# Mutational series of a nanobody against a DUF6894 domain-containing protein

The target is a DUF6894 domain-containing protein from Erythrobacteraceae, or possibly one domain of it. Its binding site spans a helical face, a neighbouring strand and the loops flanking that strand.

Target sequence: MPDFRFFLERGNMRSREVSFDLPDLSVVGHVAKQFARQHAAREIGTGHLNLAQEVTVLDCTDAVVARYPLADFLCVE

Starting binder, a 125-residue nanobody: EVQLLESGGGLVQPGGSLRLSCAASGFTFNVILMSWVRQAPGKGPEWVSGIDLGDGDTYYARSVKGRFTISRDNSKNTLYLQMNSLRAEDTAVYYCARHGFEPEPDGEFSGKKYRGQGTLVTVSS

Modelled complex:
Amino acid sequence: MPDFRFFLERGNMRSREVSFDLPDLSVVGHVAKQFARQHAAREIGTGHLNLAQEVTVLDCTDAVVARYPLADFLCVE
Amino acid sequence: EVQLLESGGGLVQPGGSLRLSCAASGFTFNVILMSWVRQAPGKGPEWVSGIDLGDGDTYYARSVKGRFTISRDNSKNTLYLQMNSLRAEDTAVYYCARHGFEPEPDGEFSGKKYRGQGTLVTVSS
């Protein structure tokens, strides 16, 4: 199964990459959602959350295969 | 020391059914995806089915959709694969896998994947 690498982008900064071997992009989307939510939960624990972040996913050639805005995975009311 | 143990494999005739189990033990991390992967003799690994533990969404490879059902029992920390209408091409070693995030001291995450030793399913007359 191909490897995909996930990181969260925050302006000029990005998180460390997390890598998983996953079958295709539909599964990648589920992992990206949980990755984003886990990061948001930790940020909220510090009293802050930056909603202008997004998850970027790379394949083994370093090509960007998906981007997911963090706010798309949250419901803020 | 996460351990995954598959069971329930065996010899079955075409059209038959089997239920595979995967029990997990050891220290837990933030598991996000549980899946079944199979490997037939002389072939590469093939993803079969998965379940998103956040919202419970399930997904299946096209070759097994409608015949296999993935489920879990959180009280027993166990993943299941119900396999119906088995065919000769379903013959493989079946592995369960878990993917998750482990928090790092600096507030980052690392990815963790665990796979069991597998259980053999043979579909033959």

Residues are numbered sequentially along each chain, not by an antibody scheme. All structures and binding outcomes come from computed predictions, not measurements.

Initially, the binder's CDR1 and CDR2 loops face the helix, while CDR3 reaches across both helix and strand. Each mutant is compared with the parent sequence, the best design up to that point, and its mutations are carried forward only where stated.

Mutant 1. Swap in p.Phe101Asn and the nanobody ends up a far weaker predicted binder. In CDR3, Phe101 lies between strand and helix against target Val18, Phe20, Gln34 and Phe35. The mutant has no reliable modelled pose, but a small polar amide is probably a poor match for this largely hydrophobic patch.

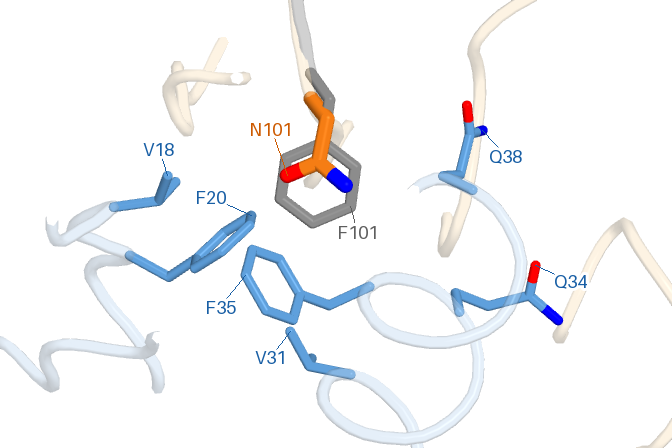
Mutation p.Phe101Asn, with the old side chain gray, the new one orange and target residues, including Val18, Phe20 and Phe35, blue. In every panel, a dashed line is a polar contact in that particular model; the description keeps to bonds found in a majority of the models.

Mutant 2. If p.Gly100Val is introduced, the prediction is essentially no change in binding. Glycine and valine alike only graze target Phe20 from this CDR3 position, so the added bulk seems to find little to cover. Elsewhere, binder Ile32 gains packing against target Phe20, while binder Lys113 loses packing against target Asp21.

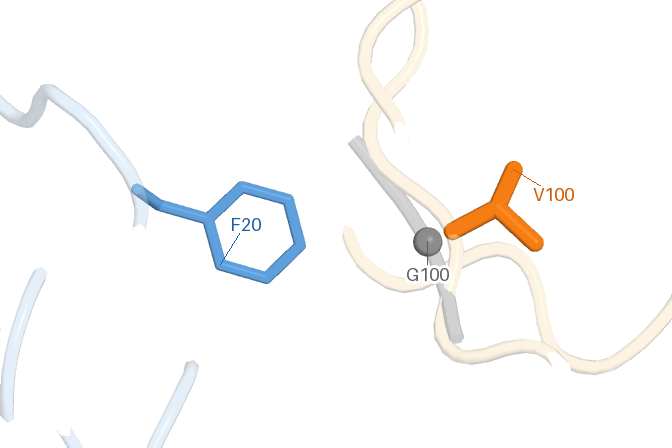
Mutation p.Gly100Val beside target Phe20.

Mutant 3. The binder with p.Asp52Leu and p.Asp57Glu should bind about as avidly as the parent sequence. In CDR2, Asp52 hydrogen-bonds to target His30 and forms a salt bridge with target Lys33, whereas leucine only rests against His30. Position 57 shifts from packing against that histidine to hydrogen-bonding with it, and binder Tyr59 also gains a bond to it. These gains may offset the lost charge pair.

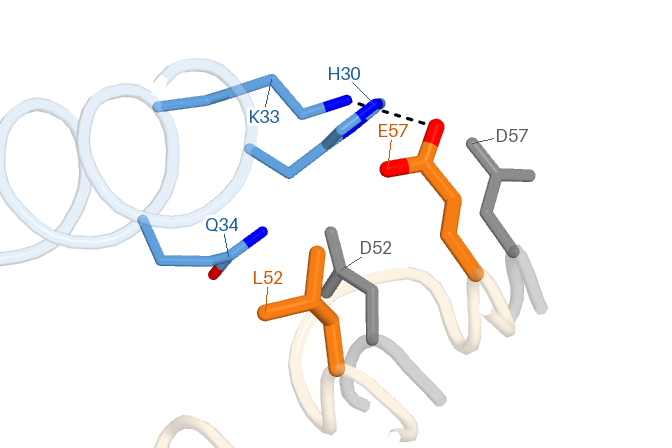
Mutations p.Asp52Leu and p.Asp57Glu with target His30, Lys33 and Gln34.

Mutant 4. If the binder is given p.Gly107Ile, it is expected to bind far worse. The backbone of Gly107 in CDR3 hydrogen-bonds to target Arg42, and the mutant cannot be placed with confidence. A branched side chain may crowd the target or disfavor a loop shape that glycine adopts easily.

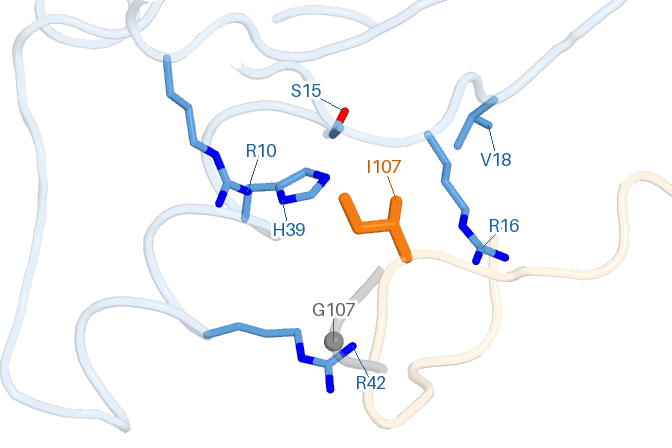
Mutation p.Gly107Ile laid onto the parent pose, near target Arg16, His39 and Arg42.

Mutant 5. Swap in p.Gly107Tyr and predicted binding ends up weaker, though by less than with isoleucine. The pose is again uncertain, leaving the fate of the backbone bond to target Arg42 unknown. Losses with both an aromatic and an aliphatic residue suggest that glycine's small size or flexibility matters here.

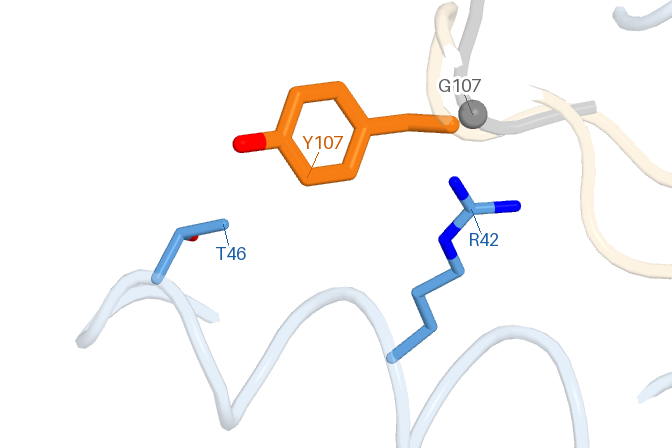
Mutation p.Gly107Tyr with target Arg42 and Thr46.

Mutant 6. If p.Phe109Arg is introduced, the computed verdict is impaired binding. Phe109 in CDR3 lies against target Gln38, His39 and Arg42 on the helix. No dependable pose emerges for arginine, which removes the aromatic ring and would plausibly bring a positive charge close to that of Arg42.

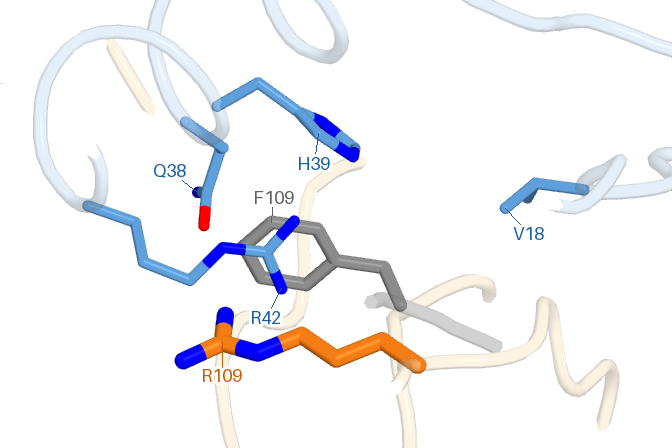
Mutation p.Phe109Arg with target Val18, Gln38, His39 and Arg42.

Mutant 7. The binder with p.Phe109Asn and p.Ser110Asn should bind less avidly than the parent sequence. Its placement is unresolved. In the parent, Phe109 covers part of the target helix, while Ser110 merely brushes target Val18. Loss of the ring is the likelier cause, in line with mutant 6, although position 110 may contribute.

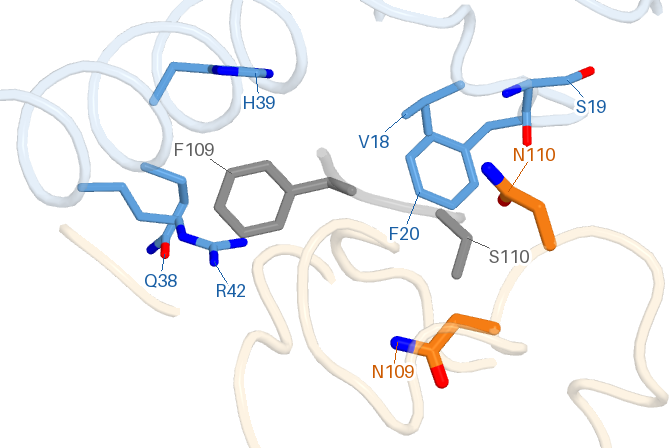
Mutations p.Phe109Asn and p.Ser110Asn laid onto the parent pose, near target Val18, Gln38, His39 and Arg42.

Mutant 8. Given p.Phe101Leu, the binder is predicted to bind better. Leucine keeps the contacts with target Val18, Phe20 and Phe35, and meets Gln38 in place of Gln34. Binder Ile32 gains packing against target Phe20, and binder Tyr59 and His99 gain hydrogen bonds to target His30 and Asp21, respectively. Taken with mutant 1, this suggests that the patch needs a hydrophobic residue but accommodates leucine more easily than a ring. This mutant becomes the parent sequence.

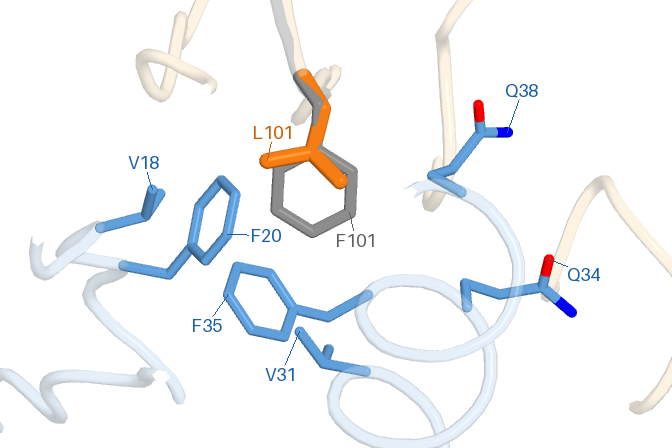
Mutation p.Phe101Leu among target Val18, Phe20, Gln34, Phe35 and Gln38.

Mutant 9. Swap in p.Leu53Ala and the nanobody ends up a stronger predicted binder. Leu53 in CDR2 has no stable target contact, and alanine only skims target Gln34. The main changes lie in CDR1, where binder Val31 gains a backbone hydrogen bond to target Gln34 and binder Leu33 settles against target His30 and Val31. Binder Ile32 loses packing against target Phe20 and Gln34, and binder Tyr59 loses its bond to His30. Removing bulk may let the neighbouring loop reseat on the helix. The mutation is carried forward.

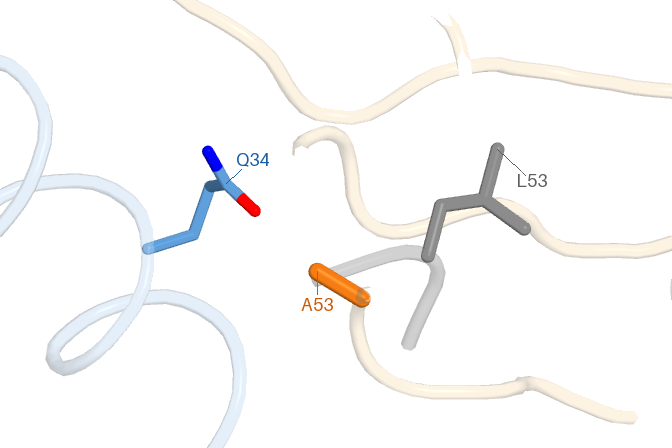
Mutation p.Leu53Ala beside target Gln34.

Mutant 10. If p.Tyr59Ser is introduced, the prediction is impaired binding. The Tyr59 ring in CDR2 covers target Val27 and His30, whereas serine scarcely reaches His30. Binder His99 also loses packing against target Val31. New salt bridges from binder Asp55 and Asp57 to target Arg37 and Lys33, respectively, apparently cannot replace the lost packing.

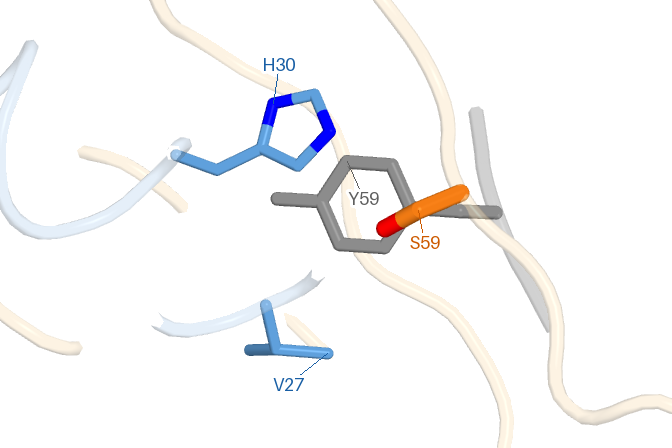
Mutation p.Tyr59Ser with target Val27 and His30.

Mutant 11. The binder with p.Asp52Asn should bind less avidly than the parent sequence. Asp52 packs against and hydrogen-bonds to target His30, and pairs with the charge of target Lys33. Asparagine is similar in size but neutral, and makes only glancing contact with either. The lost salt bridge, with nothing gained in return, is a plausible cause.

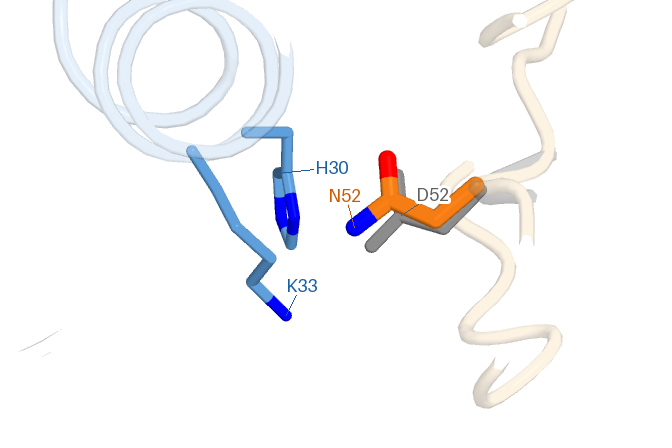
Mutation p.Asp52Asn with target His30 and Lys33.

Mutant 12. If the binder is given p.Asp106Thr and p.Glu108Val, it is expected to bind far worse. Both original CDR3 residues engage target Arg16, Asp106 through a salt bridge and Glu108 through packing and a hydrogen bond to its backbone. The mutant yields no trustworthy pose. Stripping negative charge from around the arginine probably loosens the loop, but the effects of the two mutations cannot be separated.

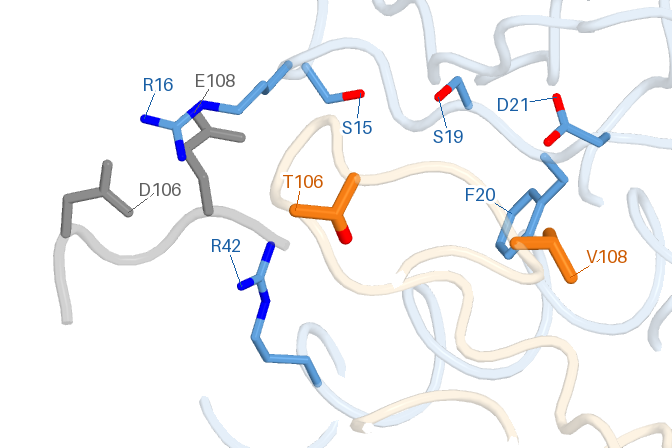
Mutations p.Asp106Thr and p.Glu108Val laid onto the parent pose, near target Ser15, Arg16 and Arg42.

Mutant 13. Swap in p.Gly111Ser and predicted binding ends up much like that of the parent sequence. Gly111 in CDR3 lightly touches target Val18, Ser19 and Phe20. Serine hydrogen-bonds to the Ser19 backbone and packs against Phe20, while binder His99 loses packing against target Val31. That loss, or the cost of burying a hydroxyl, may cancel the gain.

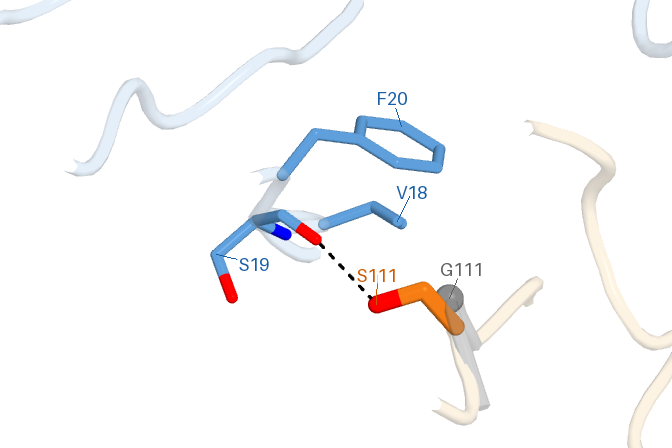
Mutation p.Gly111Ser along target Val18, Ser19 and Phe20.

Mutant 14. If p.Glu104Asp and p.Gly111Ala are introduced, the computed verdict is improved binding. In CDR3, Glu104 hardly contacts target Arg16, but the shorter aspartate forms a salt bridge with it. Ala111 sets a methyl group against target Phe20 without burying a polar atom. Binder Glu108 loses its bond to the Arg16 backbone. Either mutation could account for the gain, and both are carried forward.

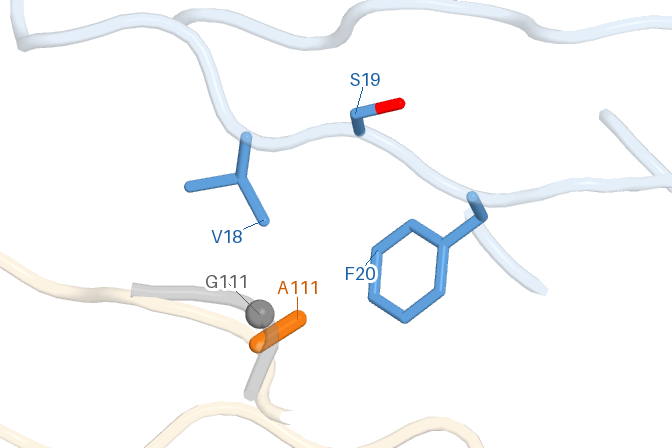
Mutation p.Gly111Ala along target Val18, Ser19 and Phe20.

Mutant 15. The binder with p.Asp52Asn and p.His99Gln should bind about as avidly as the parent sequence. Asn52 lacks the salt bridge to target Lys33, but bonds to the backbone of target His30 and packs against Gln34. In CDR3, Gln99 retains histidine's contact with target Phe20 and adds a bond to the Asp21 backbone. Binder Trp47, Ala53 and Asp55 gain contacts with target Leu22, Gln34 and Arg37, respectively, while CDR1 loses backbone bonds to Gln34. The gains and losses appear to balance.

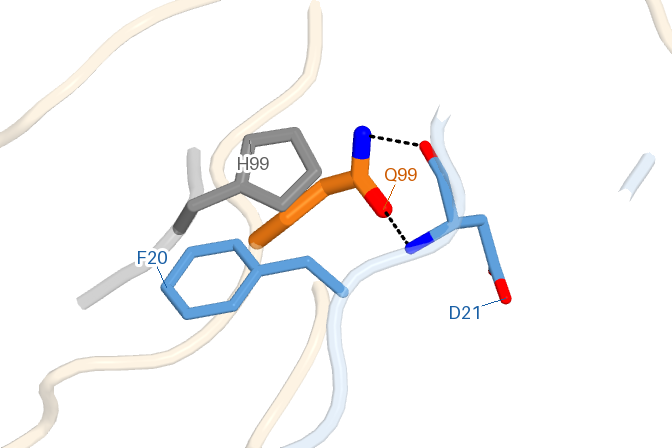
Mutation p.His99Gln with target Phe20 and Asp21, the parent binder laid onto the new pose.

Mutant 16. Given p.Asp52Asn and p.Asp104Glu, the binder is predicted to bind worse. Asn52 still hydrogen-bonds to target His30 but only packs against Lys33, and Glu104 gives up the salt bridge to target Arg16. Binder Leu33 and His99 lose packing against target His30 and Phe20, respectively. Gains elsewhere, including salt bridges from binder Asp55 and Asp57 to the helix, seem insufficient to compensate.

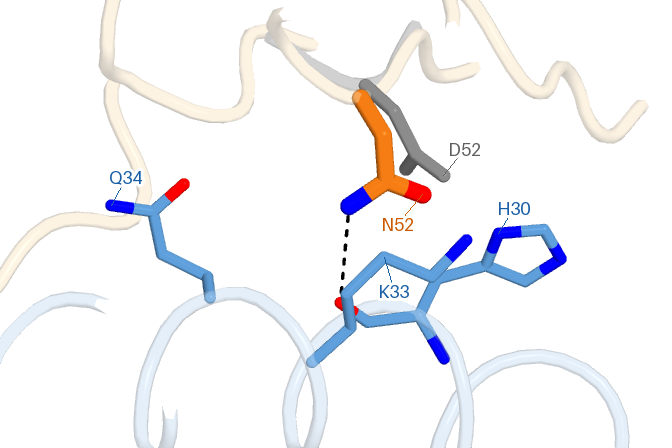
Mutation p.Asp52Asn with target His30, Lys33 and Gln34.

Mutant 17. Swap in p.Asp52Asn alone, now on the parent carrying Asp104 and Ala111, and predicted binding ends up far weaker. Asparagine keeps a hydrogen bond to target His30 but loses the packing there and the salt bridge to target Lys33. By comparison, p.His99Gln appears to compensate in mutant 15. The milder loss in mutant 16 also cautions against assuming that aspartate always outperforms glutamate at position 104.

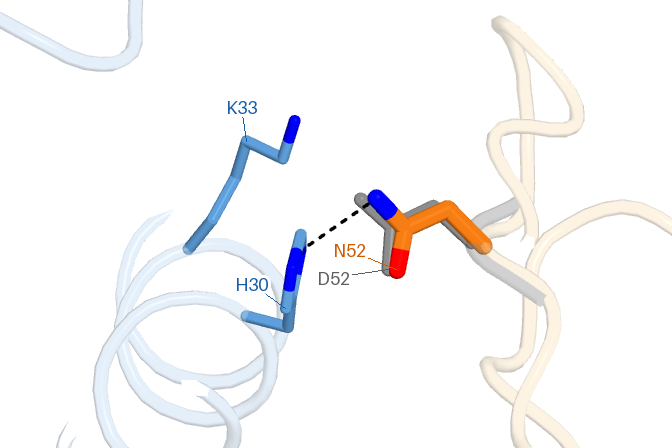
Mutation p.Asp52Asn beside target His30 and Lys33.

The best design overall is mutant 14, which carries p.Leu53Ala, p.Phe101Leu, p.Glu104Asp and p.Gly111Ala. Its predicted binding is far better than that of the start, and its interface is modelled with moderate confidence.

Final sequence: EVQLLESGGGLVQPGGSLRLSCAASGFTFNVILMSWVRQAPGKGPEWVSGIDAGDGDTYYARSVKGRFTISRDNSKNTLYLQMNSLRAEDTAVYYCARHGLEPDPDGEFSAKKYRGQGTLVTVSS

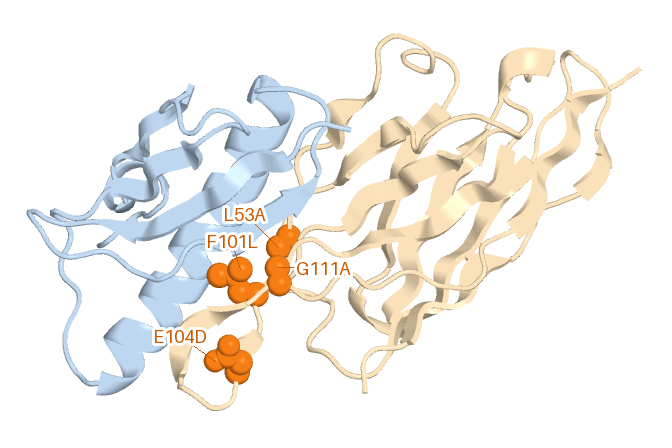
The final complex, with the target pale blue, the binder pale orange and side chains that differ from the start as orange spheres.

Against this target, the predictions favor a binder that fills the patch around target Val18, Phe20 and Phe35 with a hydrophobic residue at position 101, where leucine ranks above phenylalanine. They also favor aromatic rings at binder positions 59 and 109, which cover opposite ends of the helical site. Small residues suit other binder positions: glycine at 107, alanine at 53, and alanine at 111, the last tested only alongside Asp104.

Around this core, the predictions favor acidic side chains facing the target's basic ones, with binder Asp52 at target Lys33, and binder Asp106 and Glu108, tested as a pair, at target Arg16. Replacing Asp52 is tolerated only alongside certain other mutations. The changes to avoid are a small polar residue at 59 or 101, a polar or positive residue at 109, bulk at 107, and uncompensated loss of those acidic contacts.